A binder for this site on the kinesin light chain of Rotaria socialis had to cover a largely helical surface where aliphatic and aromatic side chains lay among serines and carboxylates. The chemical problem was to bury the nonpolar patches without stranding their polar neighbours.

Target sequence: MGEYSKALEFQEKSLQIRQRILLTTHPDLAESYSSIGVIYNEMGEYSKALEFQEKSLEIRKKALPPTHPDLAESYNNIAVIYHNMKEYSKELTNYQRAVEIGKRSLPSNHPNIQQWENALESAKKNFK

Starting design, a 67-residue minibinder with three helices: MVEFFEGLAEAFAEKGEPELAELMRELAEAVRRGDRRGASRTIARLARLARERRRRRLRRRRRARRQ

Predicted complex (target, then binder):
Amino acid sequence: MGEYSKALEFQEKSLQIRQRILLTTHPDLAESYSSIGVIYNEMGEYSKALEFQEKSLEIRKKALPPTHPDLAESYNNIAVIYHNMKEYSKELTNYQRAVEIGKRSLPSNHPNIQQWENALESAKKNFK
Amino acid sequence: MVEFFEGLAEAFAEKGEPELAELMRELAEAVRRGDRRGASRTIARLARLARERRRRRLRRRRRARRQ
């Protein structure tokens, strides 16, 4: 009786720990925030879009090395939002960060690098 | 964070986004039950929906420029 009850107690504690880990530090949380940010951007809710992309970026900065390509993706997503807000200087700055990080972590012919470089060049056109 | 996702579900429902609202409710339930795999599947579906919406907007812009 006591050992069975102790085993159940440990299983319940393990569940509580898994729930806390899922909520606070899991990479899936950063992905959910990034996806919500993309959706708000497509809905035209740019302030909310930035809020969620910044939440995602903060998690990724704490969990990932500074050259991780997911950080470049976050900066790209933020740049897209600033473009829609007509904040072209901030758009340019964030595309520059995405390209810089991507070049440190990925080969120069990687599809994501080309995509981000094309976006940077387009942003330079709009800035002028 | 169950309440956070339930709040997002209400916000999306109020904006006329029932599919997004349902995804947020599914995510809240997965978190409540400690269902990591369920949460990951729901997040993957959310990411696909986000990419699909972005892709449709880009196609609409290309068609408008060609027309």
């Amino acid at each position: 009786m006591g050992e069975y009850s102790k085993a159940l107690e440990f299983q319940e504690k393990s569940l509580q720990i898994r729930q806390r880990i899922l909520l606070t530090t899991h990479p899936d949380l950063a992905e959910s925030y990034s996806s919500i940010g993309v959706i708000y951007n497509e809905m035209g809710e740019y302030s909310k879009a930035l809020e969620f992309q910044e939440k995602s970026l903060e998690i990724r900065k704490k969990a990932l090395p500074p050259t991780h390509p997911d950080l470049a993706e976050s900066y790209n997503n933020i740049a897209v939002i600033y473009h829609n807000m007509k904040e072209y200087s901030k758009e340019l700055t964030n595309y520059q960060r995405a390209v810089e990080i991507g070049k440190r972590s990925l080969p120069s012919n990687h599809p994501n690098i080309q995509q981000w470089e094309n976006a940077l060049e387009s942003a330079k056109k709009n800035f002028k | 964070m169950v309440e956070f996702f339930e709040g997002l579900a209400e916000a999306f429902a109020e904006k006329g986004e029932p599919e997004l609202a349902e995804l947020m409710r599914e995510l809240a339930e997965a978190v409540r039950r400690g269902d990591r795999r369920g949460a990951s599947r729901t997040i993957a579906r959310l990411a696909r929906l986000a990419r699909e919406r972005r892709r449709r907007r880009l196609r609409r812009r290309r068609r408008a420029r060609r027309q």

Structures and binding outcomes alike were computed, not measured. Each candidate was built from, and compared with, the best design so far, called the incumbent.

## Candidate 1: A39I

Binder Ala39, in helix 3, grazed target Leu22. The swap to isoleucine was predicted to weaken binding. Ile39 rested against target Leu23, a seemingly reasonable hydrophobic pairing that did not explain the loss.

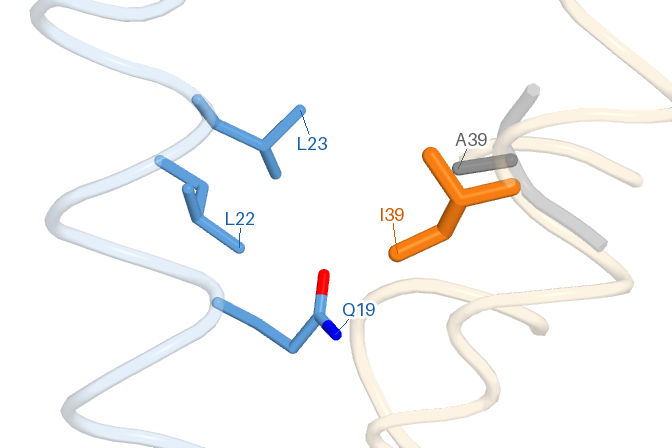
A39I near target Gln19, Leu22 and Leu23, with the old side chain gray, the new one orange and target residues blue. These views use one predicted model apiece and draw its polar contacts as dashes; the text counts only contacts that most of the models share.

## Candidate 2: L20W

Binder Leu20, in helix 2, lay against target Ile39. With tryptophan there, computed binding went down sharply. No reliable pose emerged, so crowding by the bulky indole was only a plausible explanation.

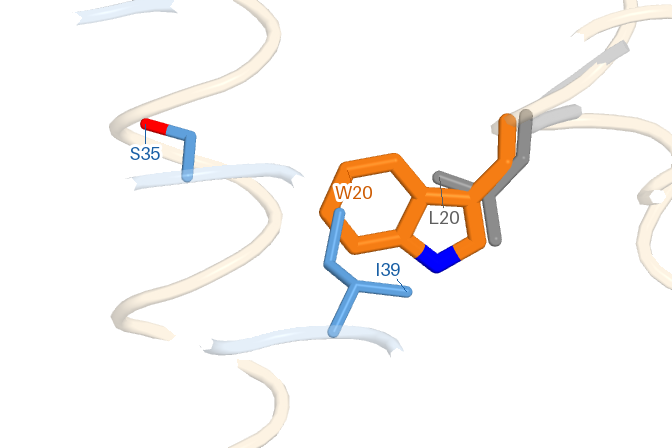
L20W laid onto the earlier design's pose, with target Ser35 and Ile39.

## Candidate 3: F4L

Binder Phe4, in helix 1, contacted target Tyr33 and Phe52. Leucine was predicted to be advantageous, and this candidate became the incumbent. Leu4 kept both aromatic partners, while binder Met1 gained target Leu29 and binder Phe5 gained target Tyr33. The smaller hydrophobe may have let the helix settle more closely.

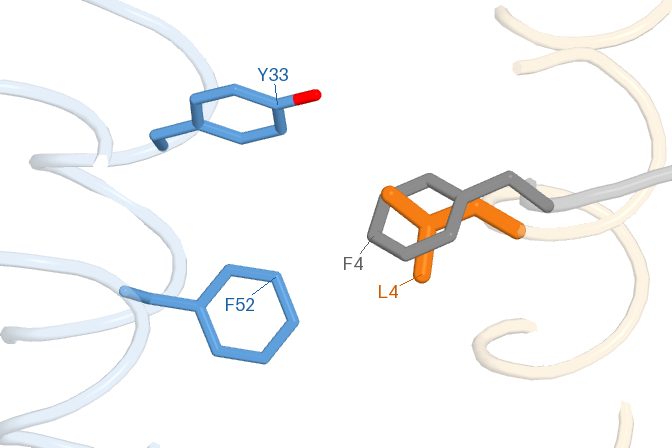
F4L beside target Tyr33 and Phe52.

## Candidate 4: F5M

Binder Phe5, in helix 1, now leaned on target Tyr33. The methionine variant was expected to be a much weaker binder. Met5 still reached Tyr33, but binder Met1 lost target Leu23. A rigid ring probably braced this end of the helix better than a flexible chain.

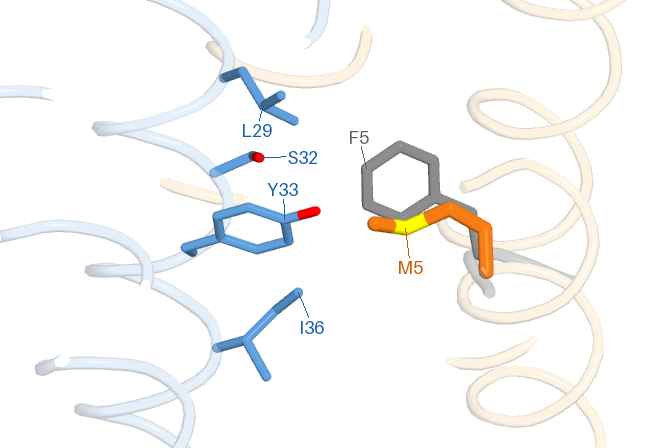
F5M with target Leu29, Ser32, Tyr33 and Ile36.

## Candidate 5: F12Y

Binder Phe12, in helix 1, nestled among target Ile39, Tyr40 and Met43. Adding a hydroxyl brought a large predicted loss. The complex could not be modelled confidently; perhaps this nonpolar patch offered the hydroxyl neither room nor a hydrogen-bond partner.

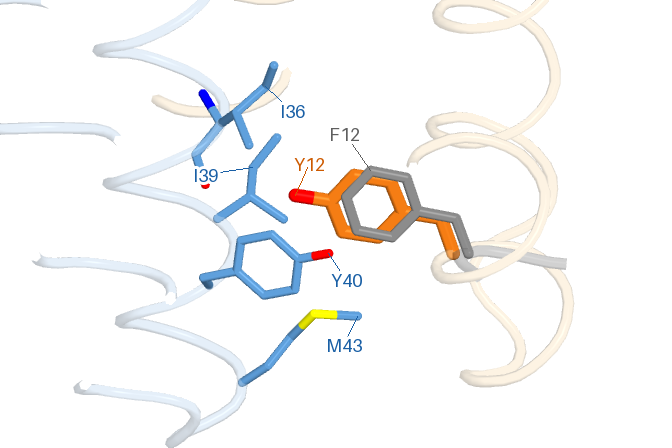
F12Y superimposed on the earlier design's pose, with target Ile36, Ile39, Tyr40 and Met43.

## Candidate 6: R54P

Binder Arg54, in helix 3, rested on target Val38. Proline was predicted to be severely damaging. The binder's placement became uncertain, possibly because proline, which lacks a backbone NH, disrupted the helix.

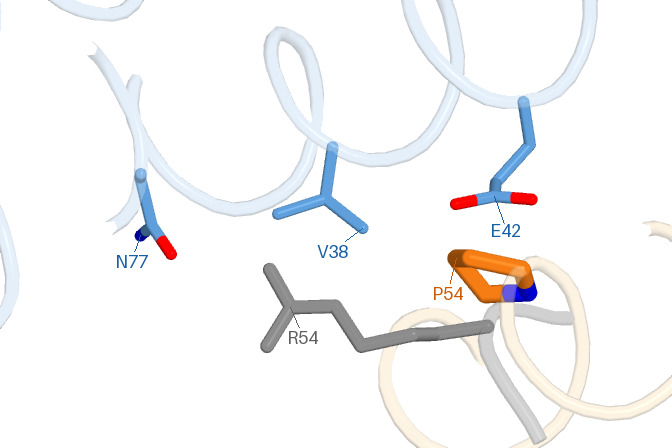
R54P laid onto the earlier design's pose, with target Val38, Glu42 and Asn77.

## Candidate 7: K15E

Binder Lys15, in helix 1, touched target Met43 and formed a salt bridge with target Glu45. Reversing its charge sent computed binding steeply down. Glu15 retained Met43 but lost the bridge, and likely repelled the target's carboxylate.

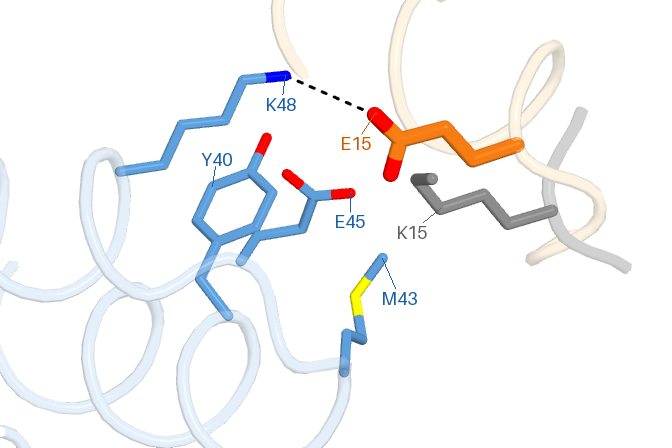
K15E with target Tyr40, Met43, Glu45 and Lys48.

## Candidate 8: R54Q

Binder Arg54, still against target Val38, was swapped for glutamine. This was predicted to be tolerated, with no clear change, so the incumbent stayed. Gln54 contacted target Val38 and Glu42, suggesting that a flexible polar chain sufficed without a positive charge.

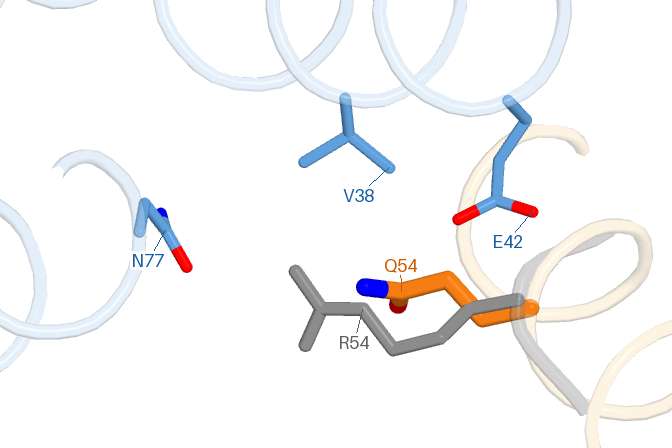
R54Q near target Val38, Glu42 and Asn77.

## Candidate 9: L8S

Binder Leu8, in helix 1, sat against target Tyr40 and Phe52. Serine was predicted to weaken binding greatly. Ser8 touched and hydrogen-bonded to Tyr40 but no longer reached Phe52. Nearby, binder Met1 shifted from target Leu23 to Thr24, and binder Leu4 and Phe5 picked up target Lys55 and Ile36, respectively. These additions apparently could not replace leucine's nonpolar burial.

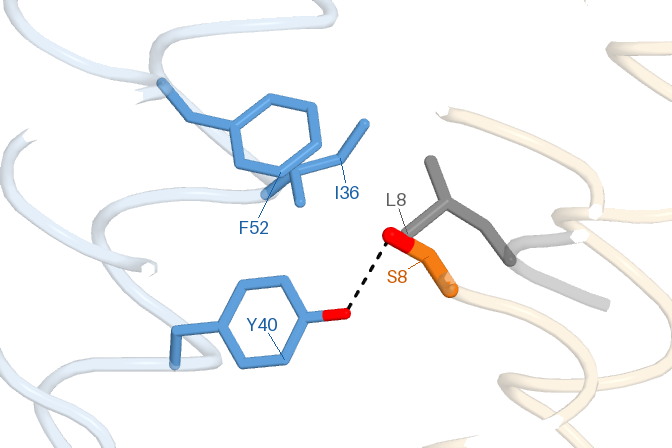
L8S with target Ile36, Tyr40 and Phe52.

## Candidate 10: R33K

Binder Arg33, in helix 2, only brushed target Arg18. Lysine left computed binding about level, and the swap was not kept. Lys33 made no lasting target contact, consistent with a peripheral position.

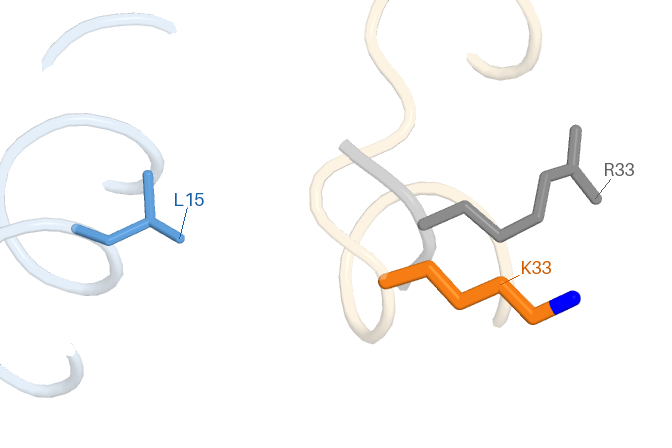
R33K shown with target Leu15.

## Candidate 11: L4A

Binder Leu4, against target Tyr33 and Phe52, was trimmed to alanine. A large predicted loss followed. Ala4 held neither partner steadily. Although leucine had improved on phenylalanine, a methyl group was probably too short to reach the rings.

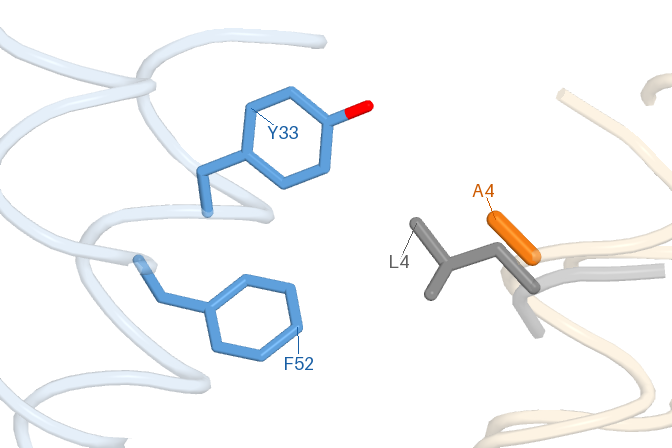
L4A beside target Tyr33 and Phe52.

## Candidate 12: V31Y

Binder Val31, in helix 2, met target Leu22 and Leu23. Tyrosine was predicted to strengthen binding, and this candidate, still carrying Leu4, became the incumbent. Tyr31 lay against target Leu23 and Leu29. Binder Phe5 also gained Leu29, while binder Arg54 slipped away from target Val38. The longer aromatic side chain probably completed a hydrophobic cluster around Leu29.

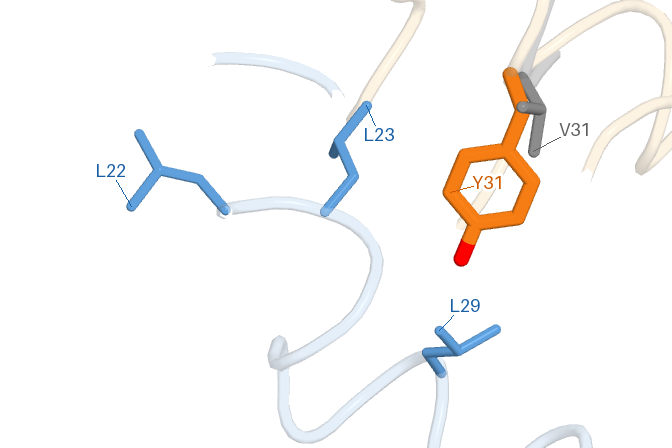
V31Y with target Leu22, Leu23 and Leu29.

## Candidate 13: L20R

Binder Leu20, still on target Ile39, was swapped for arginine. The result was expected to be a far weaker binder. No dependable pose was found. Like tryptophan, arginine may have been too large, and its charge would have been costly to bury.

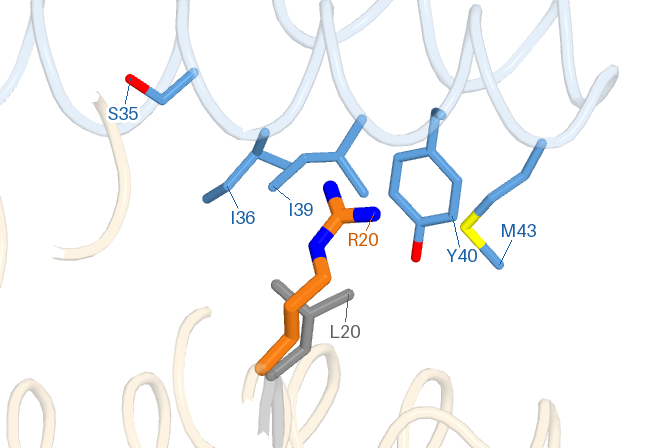
L20R laid onto the earlier design's pose, with target Ser35, Ile36, Ile39, Tyr40 and Met43.

## Candidate 14: A11D

Binder Ala11, in helix 1, lightly touched target Tyr40. Aspartate was predicted to be neutral and was not carried forward. Asp11 hydrogen-bonded to Tyr40 and formed a salt bridge with target Lys48. However, binder Lys15 came near that like-charged lysine and lost its bridge to target Glu45, though still touching it. Binder Leu8 gained target Ile36, and binder Ala47 lost target Glu31. The changes seemingly cancelled.

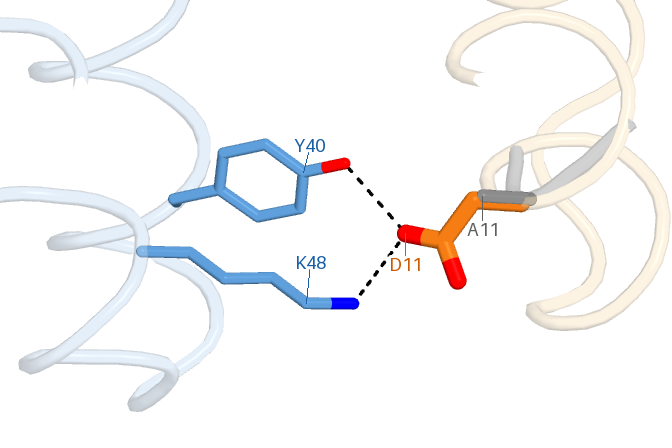
A11D with target Tyr40 and Lys48.

## Candidate 15: L46V

Binder Leu46, in helix 3, covered target Ser32 and Ser35. Computed binding went down substantially with valine. Val46 merely skimmed target Ser35 and Ile39. Shorter and less suited to helices, it probably left a gap over the small serines.

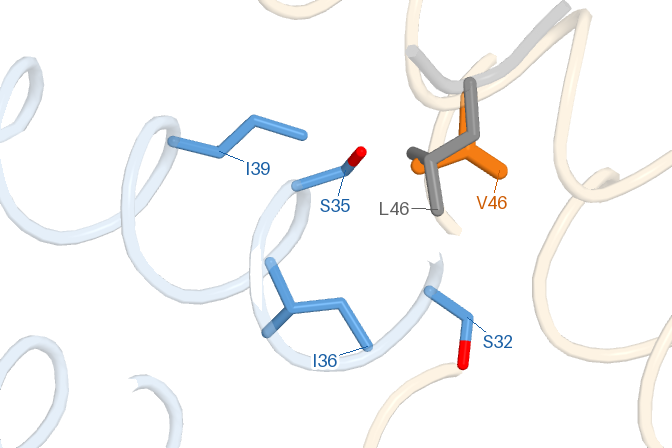
L46V with target Ser32, Ser35, Ile36 and Ile39.

## Candidate 16: A50W

Binder Ala50, in helix 3, fitted against target Ser35, Val38 and Ile39. The swap to tryptophan was predicted to be highly damaging. The complex had no trustworthy arrangement, presumably because an indole could not fit where a methyl group already met the target.

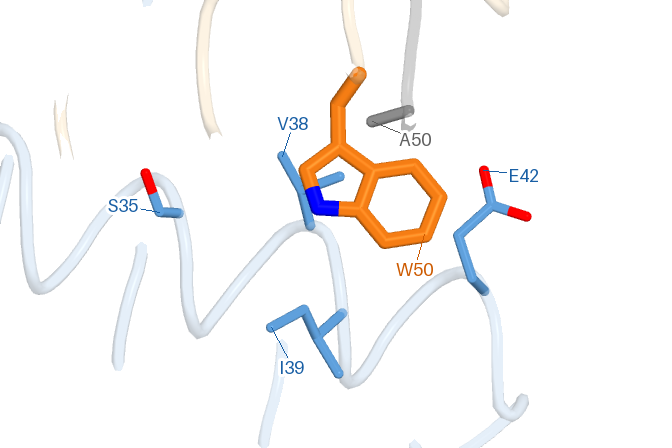
A50W near target Ser35, Val38, Ile39 and Glu42.

## Candidate 17: R54F

Binder Arg54 now made only glancing contact with target Val38, Glu42, Asn76, Asn77 and Val80. Phenylalanine gave a predicted loss. Phe54 settled on Val38, while binder Arg53 touched target Glu42 and binder Arg60 formed a salt bridge with it. These contacts did not explain the decline, though the partly polar surroundings may have favored arginine or glutamine.

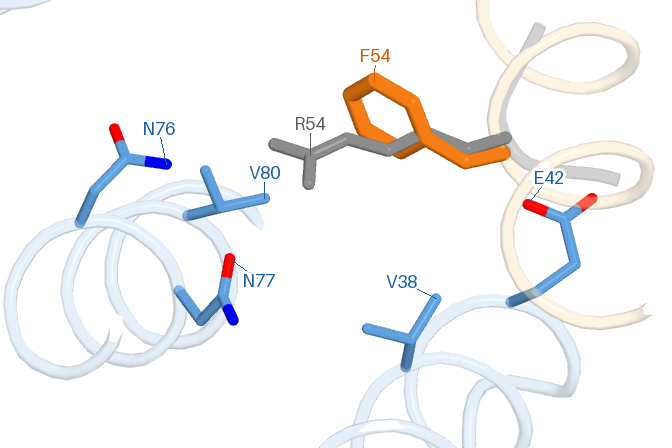
R54F with target Val38, Glu42, Asn76, Asn77 and Val80.

## Candidate 18: L20W

Tryptophan again replaced binder Leu20, the partner of target Ile39, this time with Leu4 and Tyr31 present. Computed binding fell heavily. The pose was again unreliable, and the swaps elsewhere had apparently made no room for the indole.

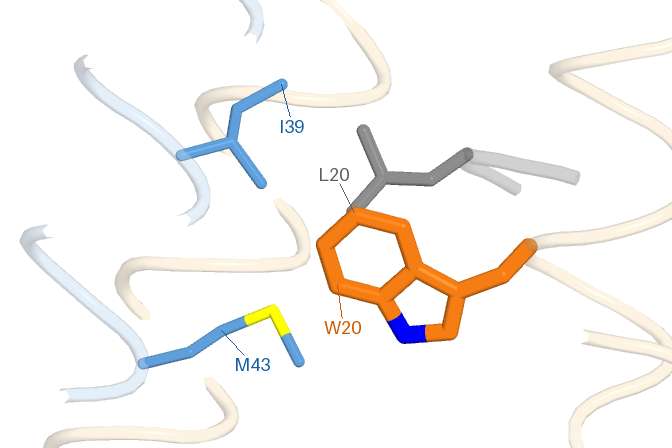
L20W with target Ile39 and Met43.

## The resulting design

The best design overall was candidate 12, carrying F4L and V31Y. It was expected to be a much stronger binder than the start, and its interface was modelled with confidence.

Final sequence: MVELFEGLAEAFAEKGEPELAELMRELAEAYRRGDRRGASRTIARLARLARERRRRRLRRRRRARRQ

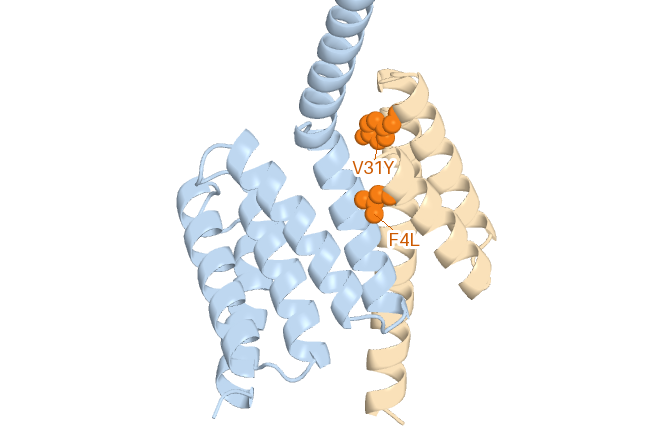
The whole final complex, with the target pale blue, the binder pale orange and side chains that differ from the start as orange spheres.

## What the predictions favored

The predictions favored closely fitted hydrophobes along binder helix 1: Leu4 and Leu8 against target Tyr33, Tyr40 and Phe52, Phe5 against target Leu29 and Tyr33, and Phe12 against target Ile39, Tyr40 and Met43. In helix 2, aromatic Tyr31 suited target Leu23 and Leu29, and medium-sized Leu20 suited target Ile39. In helix 3, Leu46 supplied the reach for target Ser32 and Ser35, while position 50 appeared to need a small side chain.

Among polar contacts, a positive charge at binder position 15, facing target Glu45, was preferred to a negative one. Binder Ser40 hydrogen-bonded to target Asp28 and binder Arg57 paired with target Glu42, though neither was varied. Binder positions 11, 33 and 54 accepted the polar swaps tried, without predicted gain.

The predictions argued against shrinking binder Leu4, Leu8 or Leu46, trading the Phe5 ring for methionine, hydroxylating Phe12, enlarging positions 20, 39 or 50, and placing proline or phenylalanine at 54.